Reshaping a nanobody against a DnaA N-terminal domain

A tryptophan sits on one helix of this target, flanked by a phenylalanine and several charged side chains. The target is a DnaA N-terminal domain-containing protein from Bacillaceae, and the binder is a nanobody. All structures and binding effects here are computed, not measured, and may be mistaken.

Target sequence: MEQWKQVLHLISERISKPSFETWLKNTTAEIKDDVVIVKTKNEFQADWLEERYKTMMIETIKEVTGHTMEVEITGQTIQKNMEFQSSKELPKSAFDELKGLILAQQKKIQELEDRIARLEQK

Starting nanobody: QVQLQESGGGLVQAGGSLRLSCAASGSISVIKFMGWYRQAPGKQREFVAISYRGKALYAGSVKGRFTISRDNAKNTVYLQMNSLEPEDTAVYYCNVFHDDTEYWGQGTQVTVSA

The two are predicted to dock like this:
């Protein structure tokens, strides 16, 4: 979302550079039904953004778009690309099961996106 | 108003250990977000670790070697640094969020010699 880059730029001027780079710089967002869906790399980041930055996001989105929108913040399970340690970890077999479900859902999403793209070719 | 007092930095040989402390004062409530960043000479300040709601997140470069912990009664966060390497040489900064305000310590120097 191009407006999301502008939102992030404004936030970067309002918080410290280390905090912006740690928590916000790598987020993406999309709009569905007047809700801005902000995507993060992990659930810890999503929980922190929800508590600390959600209000700032809502206000900054209004500044950029002219509209008050709700914000939903979702984290994705980091599978191989980010090293972090939780104070509680899932058992290995449960982790493998969850990974399989996520991959299956992503495949279904890709198939639906392909169908939508074919329909939109008119 | 939150004031941060860091301690525990110093000079250590590679493979050694240090424990950093950061005590937050000037607040009567429990501080939920406490963590550590570091800045090596000529580099940007980078994330090291954070403690939030009983959970910890670590930068990949320190995972398995560093452990963050806290004492909520003292509003104090600790960073246990084991298996130190020369690349860990930096000024380590305590970072706290409280009442919508971000606070930083003055930093404590950690130097790891080969």
């Amino acid at each position: 979302m191009e407006q999301w880059k502008q939102v992030l730029h404004l936030i970067s001027e309002r918080i410290s550079k280390p905090s912006f780079e740690t928590w916000l710089k790598n987020t993406t967002a999309e709009i569905k039904d007047d809700v801005v869906i902000v995507k993060t790399k992990n659930e810890f980041q999503a929980d922190w953004l929800e508590e600390r930055y959600k209000t700032m996001m809502i206000e900054t989105i209004k500044e950029v778009t002219g509209h008050t929108m709700e914000v939903e913040i979702t984290g994705q399970t980091i599978q191989k690309n980010m090293e972090f340690q939780s104070s509680k970890e899932l058992p290995k077999s449960a982790f493998d099961e969850l990974k399989g479900l996520i991959l299956a859902q992503q495949k279904k999403i890709q198939e639906l996106e392909d169908r939508i793209a074919r329909l939109e070719q008119k | 108003q939150v004031q941060l007092q860091e301690s525990g930095g110093g000079l250590v040989q590679a493979g050694g250990s240090l424990r950093l402390s950061c005590a937050a004062s000037g607040s009567i409530s429990v501080i939920k977000f406490m963590g550590w960043y570091r800045q090596a000479p000529g580099k940007q300040r980078e994330f090291v670790a954070i403690s939030y709601r009983g959970k910890a997140l670590y930068a990949g470069s320190v995972k398995g070697r560093f452990t963050i912990s806290r004492d909520n009664a003292k509003n104090t966060v600790y960073l246990q640094m084991n298996s130190l390497e020369p690349e860990d040489t930096a000024v380590y900064y305590c970072n706290v969020f409280h009442d919508d305000t971000e606070y930083w310590g003055q930093g404590t120097q950690v130097t790891v010699s080969a």

That tryptophan is the target's W48. Numbering runs sequentially along each chain, without an antibody scheme. Every mutation is in the nanobody, and each trial is made on, and compared with, the best design so far, called the template.

The first trial is F33G+L57D. In CDR1, F33 rests against target W23 and W48, while L57 in CDR2 meets target W23, F44 and F84. The result is a far better predicted binder and becomes the template. The pose shifts: G33 only grazes W48, D57 keeps F44, and the nanobody's K55 gains a salt bridge to target D47. Shedding bulk may let the nanobody settle differently, though neither mutation can be credited alone.

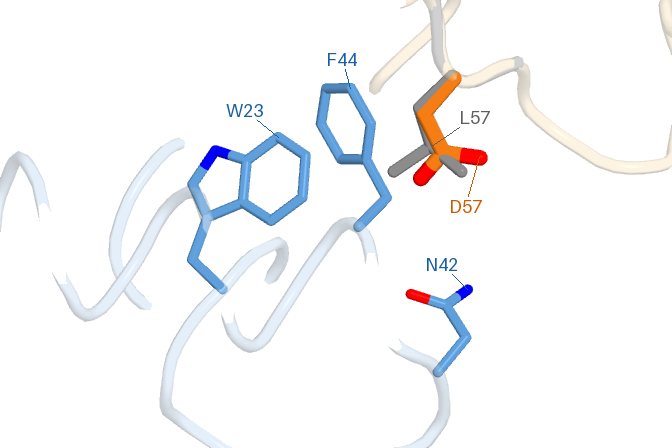
L57D near target W23, N42 and F44, with the old side chain gray, the new one orange and the target blue. In every panel, a dashed line is a polar contact in that particular model; some don't hold up in repeat predictions, and the text doesn't count them.

D57R reverses the charge of the aspartate lying against target F44. This is expected to be a weaker binder. Arginine still reaches F44, but the nanobody's Y52 loses its hydrogen bond to target E51. A positive charge may be unwelcome so near the binder's own K55.

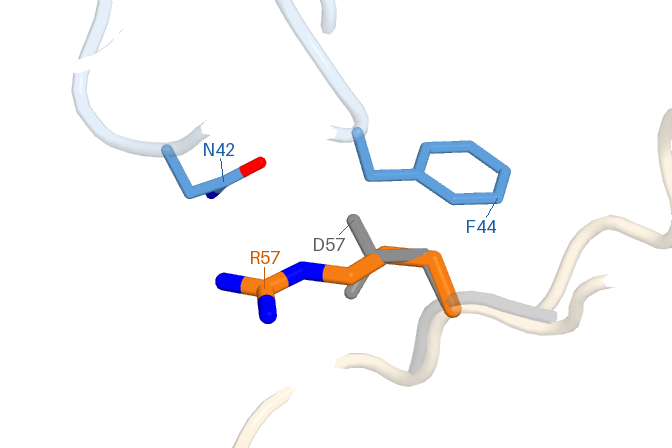
D57R beside target N42 and F44.

Y52L changes a CDR2 tyrosine that lies across target F44, D47, W48 and E51 and hydrogen-bonds to E51. Predicted binding weakens. Leucine touches the same residues without that bond, and its branched shape probably covers this aromatic patch less well than a flat ring.

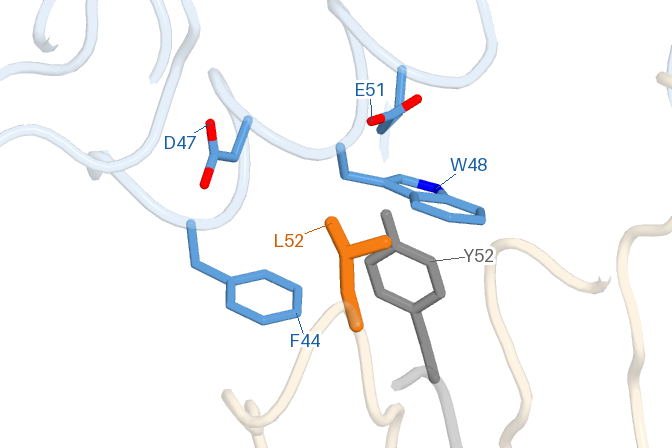
Y52L against target F44, D47, W48 and E51.

D57N swaps the aspartate on target F44 for its neutral amide. The variant is a poorer predicted binder. The F44 contact remains, so contacts don't explain the drop, but together with the arginine result it suggests that negative charge helps here.

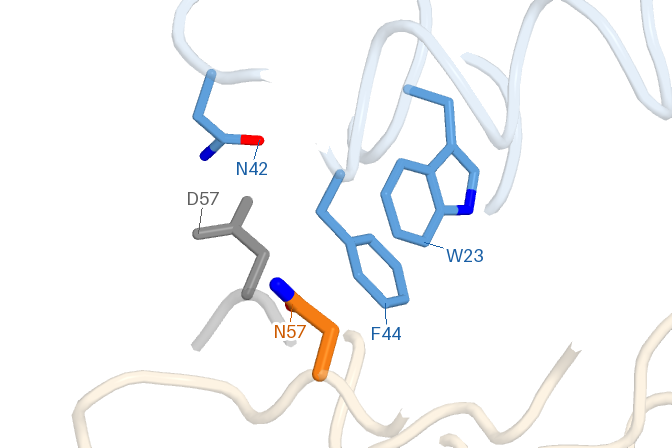
D57N near target W23, N42 and F44.

In CDR3, F97H replaces a phenylalanine pressed against target W48 and R52. A much weaker binder is expected, and the model cannot place it reliably. Perhaps this template depends on the larger, more hydrophobic ring to hold its pose.

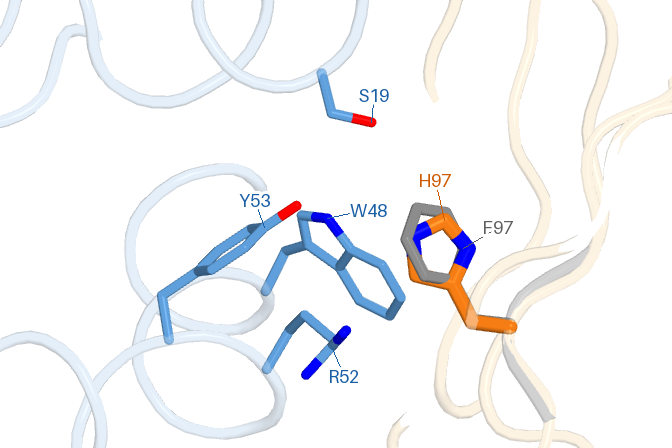
F97H overlaid on the earlier pose, near target W48, R52 and Y53.

K32H+I50L alters a CDR1 lysine salt-bridged to target E51 and a CDR2 isoleucine nestled among target W23, F44 and W48. The pair gives a better predicted binder and is carried forward. H32 hydrogen-bonds to E51 and adds contact with W48, while L50 keeps the same aromatic neighbors. Histidine's ability to both pack and bond may help, but so might leucine's shape.

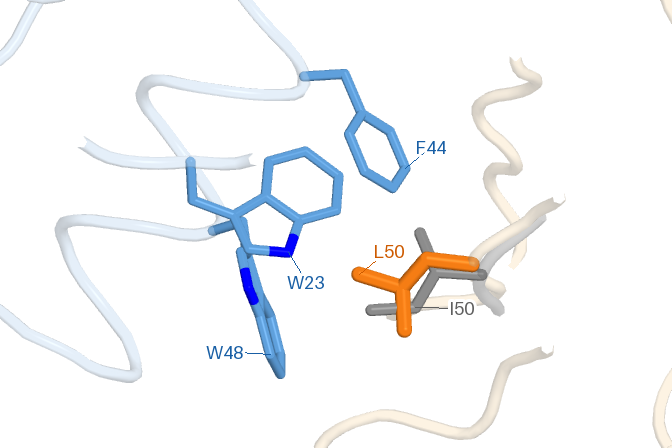
I50L among target W23, F44 and W48.

N95R+E102R puts two arginines into CDR3, where N95 brushes target S19 and E102 hydrogen-bonds to target S16 and S19. This is a far poorer predicted binder, with no dependable pose. Losing an acceptor for the serine hydroxyls could be responsible, as could crowding from the long, positive side chains.

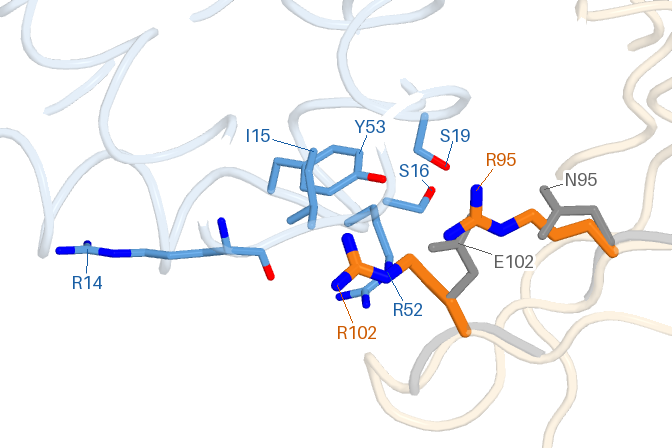
N95R+E102R overlaid on the earlier pose, near target S16, S19 and R52.

Y52F removes just the hydroxyl from the tyrosine that covers target F44, D47, W48 and E51 and bonds to E51. The design is expected to be a stronger binder and takes over as the template. F52 keeps all the packing without the hydrogen bond. Read alongside leucine, this suggests that the ring is what matters.

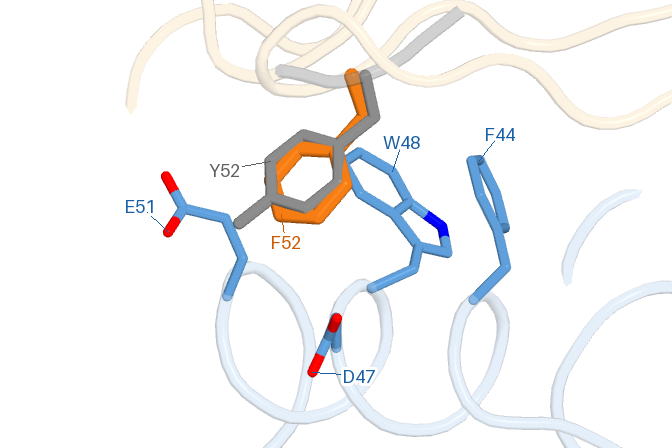
Y52F against target F44, D47, W48 and E51.

G33S+E102S places serines at the glycine skimming target W48 and the glutamate bonded to target S16 and S19. Predicted binding falls sharply, and no trustworthy pose emerges. Serine may be too short to replace the glutamate, or position 33 may lack room for a side chain.

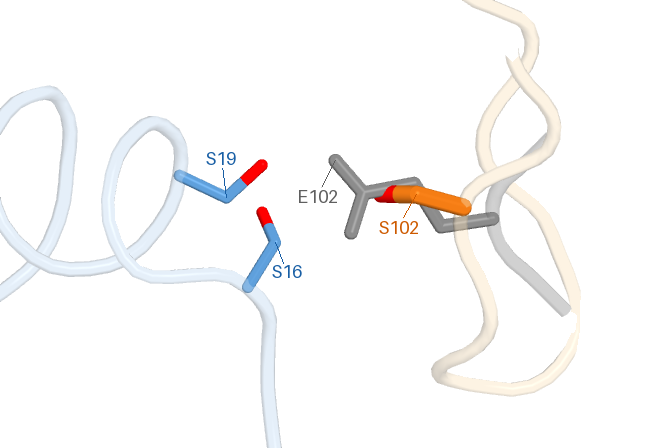
E102S overlaid on the earlier pose, beside target S16 and S19.

N95Q+F97M lengthens the asparagine that just reaches target S19 and replaces the ring on target W48 and R52. The outcome is a poorer predicted binder. Q95 gains a hydrogen bond to S19, and M97 keeps both neighbors. However, the nanobody's framework Y37 trades its bonds to target T22 and the P18 backbone for one to W23. That rearrangement, or the missing ring, may outweigh the gain.

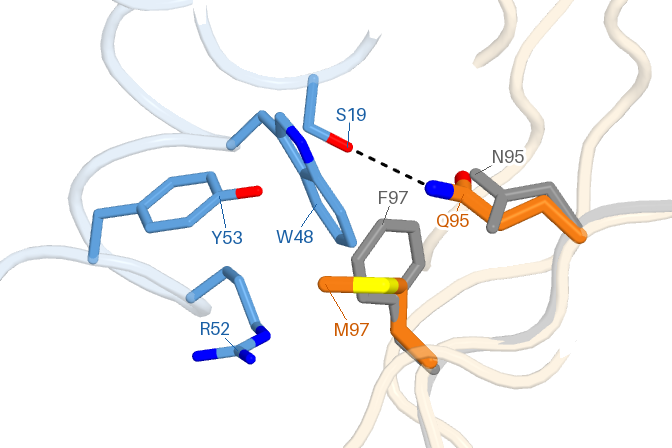
N95Q+F97M near target S19, W48, R52 and Y53.

G33F+L50I restores two starting residues, at the glycine next to target W48 and the leucine touching target W23, F44 and W48. This combination is expected to be a much weaker binder. F33 now lies on W48 and E51, the nanobody's H32 loses its hold on both, and I50 no longer reaches W48. The phenylalanine plausibly displaces the histidine, although the isoleucine may share the cost.

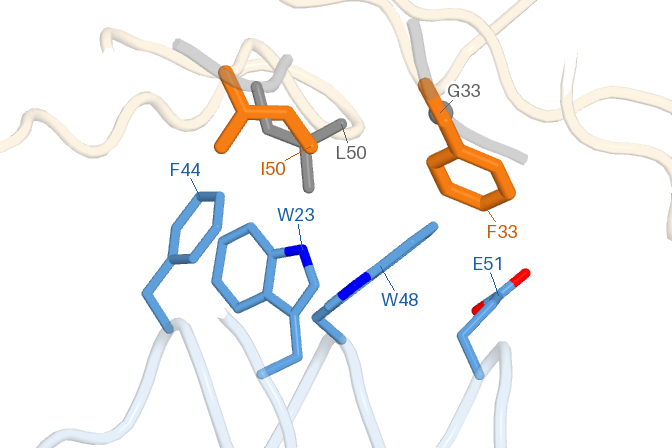
G33F+L50I among target W23, F44, W48 and E51.

R53A trims a CDR2 arginine that forms a salt bridge with target E51. It is about as good a predicted binder as the template, which stays. Alanine makes no lasting target contact, so the bridge appears to contribute little.

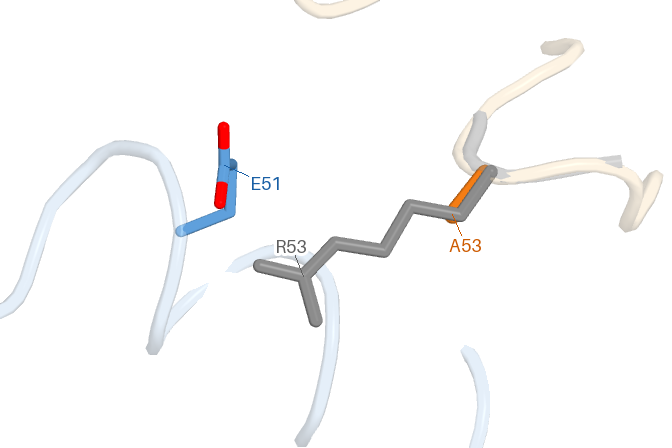
R53A beside target E51.

A56I enlarges a CDR2 alanine at the fringe of target F44. Predicted binding is essentially unchanged, and the mutation is not kept. Isoleucine also only brushes F44, so its extra bulk probably finds little to cover.

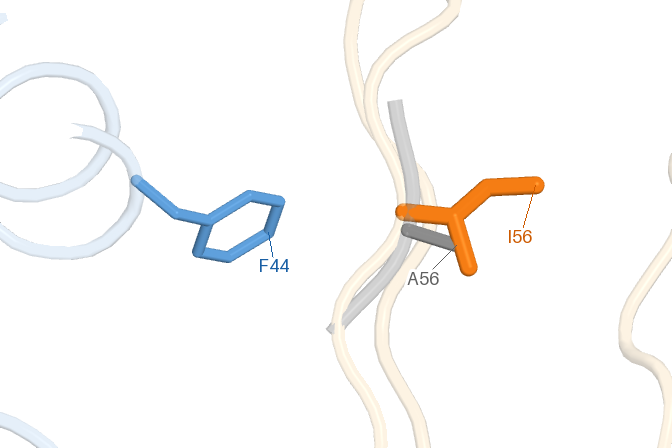
A56I beside target F44.

F97H returns, again replacing the phenylalanine on target W48 and R52, now with H32, L50 and F52 in place. This time it yields a better predicted binder and joins the template. H97 keeps both contacts and adds a hydrogen bond to R52, which the nanobody's H32 now touches too. The intervening mutations may steady the pose enough for a polar ring to pay off.

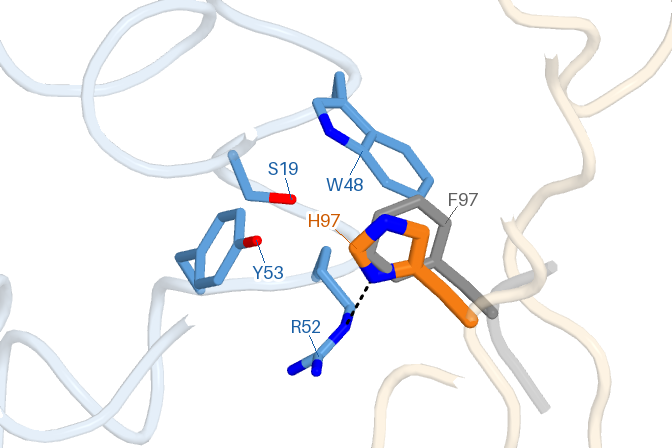
F97H near target S19, W48, R52 and Y53.

H32K+H97F reverts both histidines: H32 touches target W48, E51 and R52 and bonds to E51, while H97 lies on W48 and bonds to R52. The variant is expected to be a far weaker binder. K32 regains the E51 salt bridge but misses W48 and R52, F97 lacks the hydrogen bond, and the nanobody's Y37 loses its bonds to target P18 and T22. The drop seems too large for undoing F97H alone, suggesting that H32 also matters.

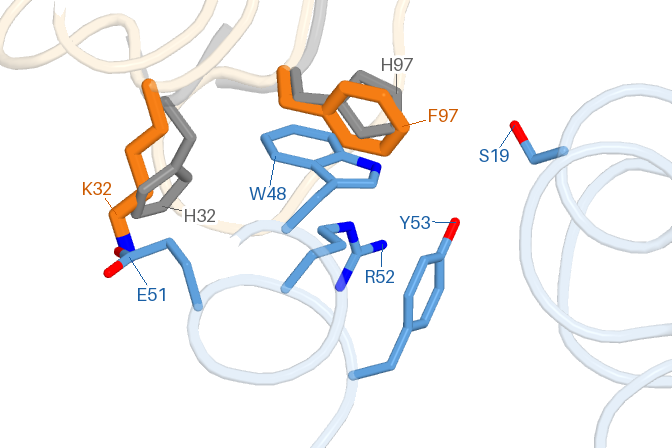
H32K+H97F near target W48, E51 and R52.

T101W+E102T changes a CDR3 threonine that grazes target R52 and the glutamate bonded to target S16 and S19. It is a much poorer predicted binder, without a reliable pose. Threonine may fall short of the serines, or tryptophan may crowd the loop.

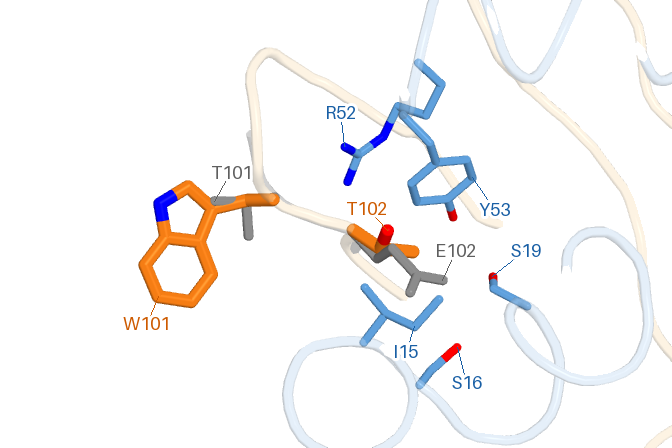
T101W+E102T overlaid on the earlier pose, near target S16, S19 and R52.

The best design overall carries K32H+F33G+I50L+Y52F+L57D+F97H. It is expected to be a far stronger binder than the starting nanobody, and its interface is modelled with confidence.

Final nanobody: QVQLQESGGGLVQAGGSLRLSCAASGSISVIHGMGWYRQAPGKQREFVALSFRGKADYAGSVKGRFTISRDNAKNTVYLQMNSLEPEDTAVYYCNVHHDDTEYWGQGTQVTVSA

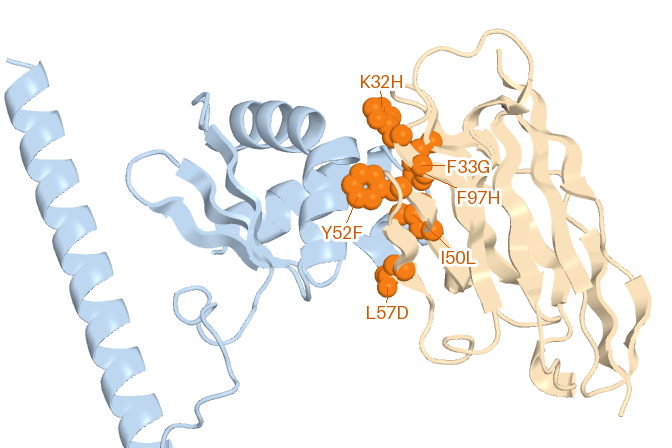
The final complex, with the target pale blue, the nanobody pale orange and the side chains changed from the start as orange spheres.

The predictions favor covering the target's W23, F44 and W48 with leucine at binder position 50 and phenylalanine at 52. Along the polar edge, they favor histidines at 32 and 97, which pack against W48 while bonding to target E51 and R52, although H97 helps only with H32, L50 and F52 present. Position 57 prefers aspartate to asparagine or arginine. Binder K55 pairs with target D47, and framework Y37, R45, F47 and W104 cover the region around target P18 and T22.

The predictions also favor keeping glycine at binder position 33 and glutamate at 102, facing target S16 and S19. Every variant that replaces E102 loses its pose, though each carries a second mutation. Positions 53 and 56 look tolerant. Avoid bulk at 33, and avoid giving up the ring at 52 or 97.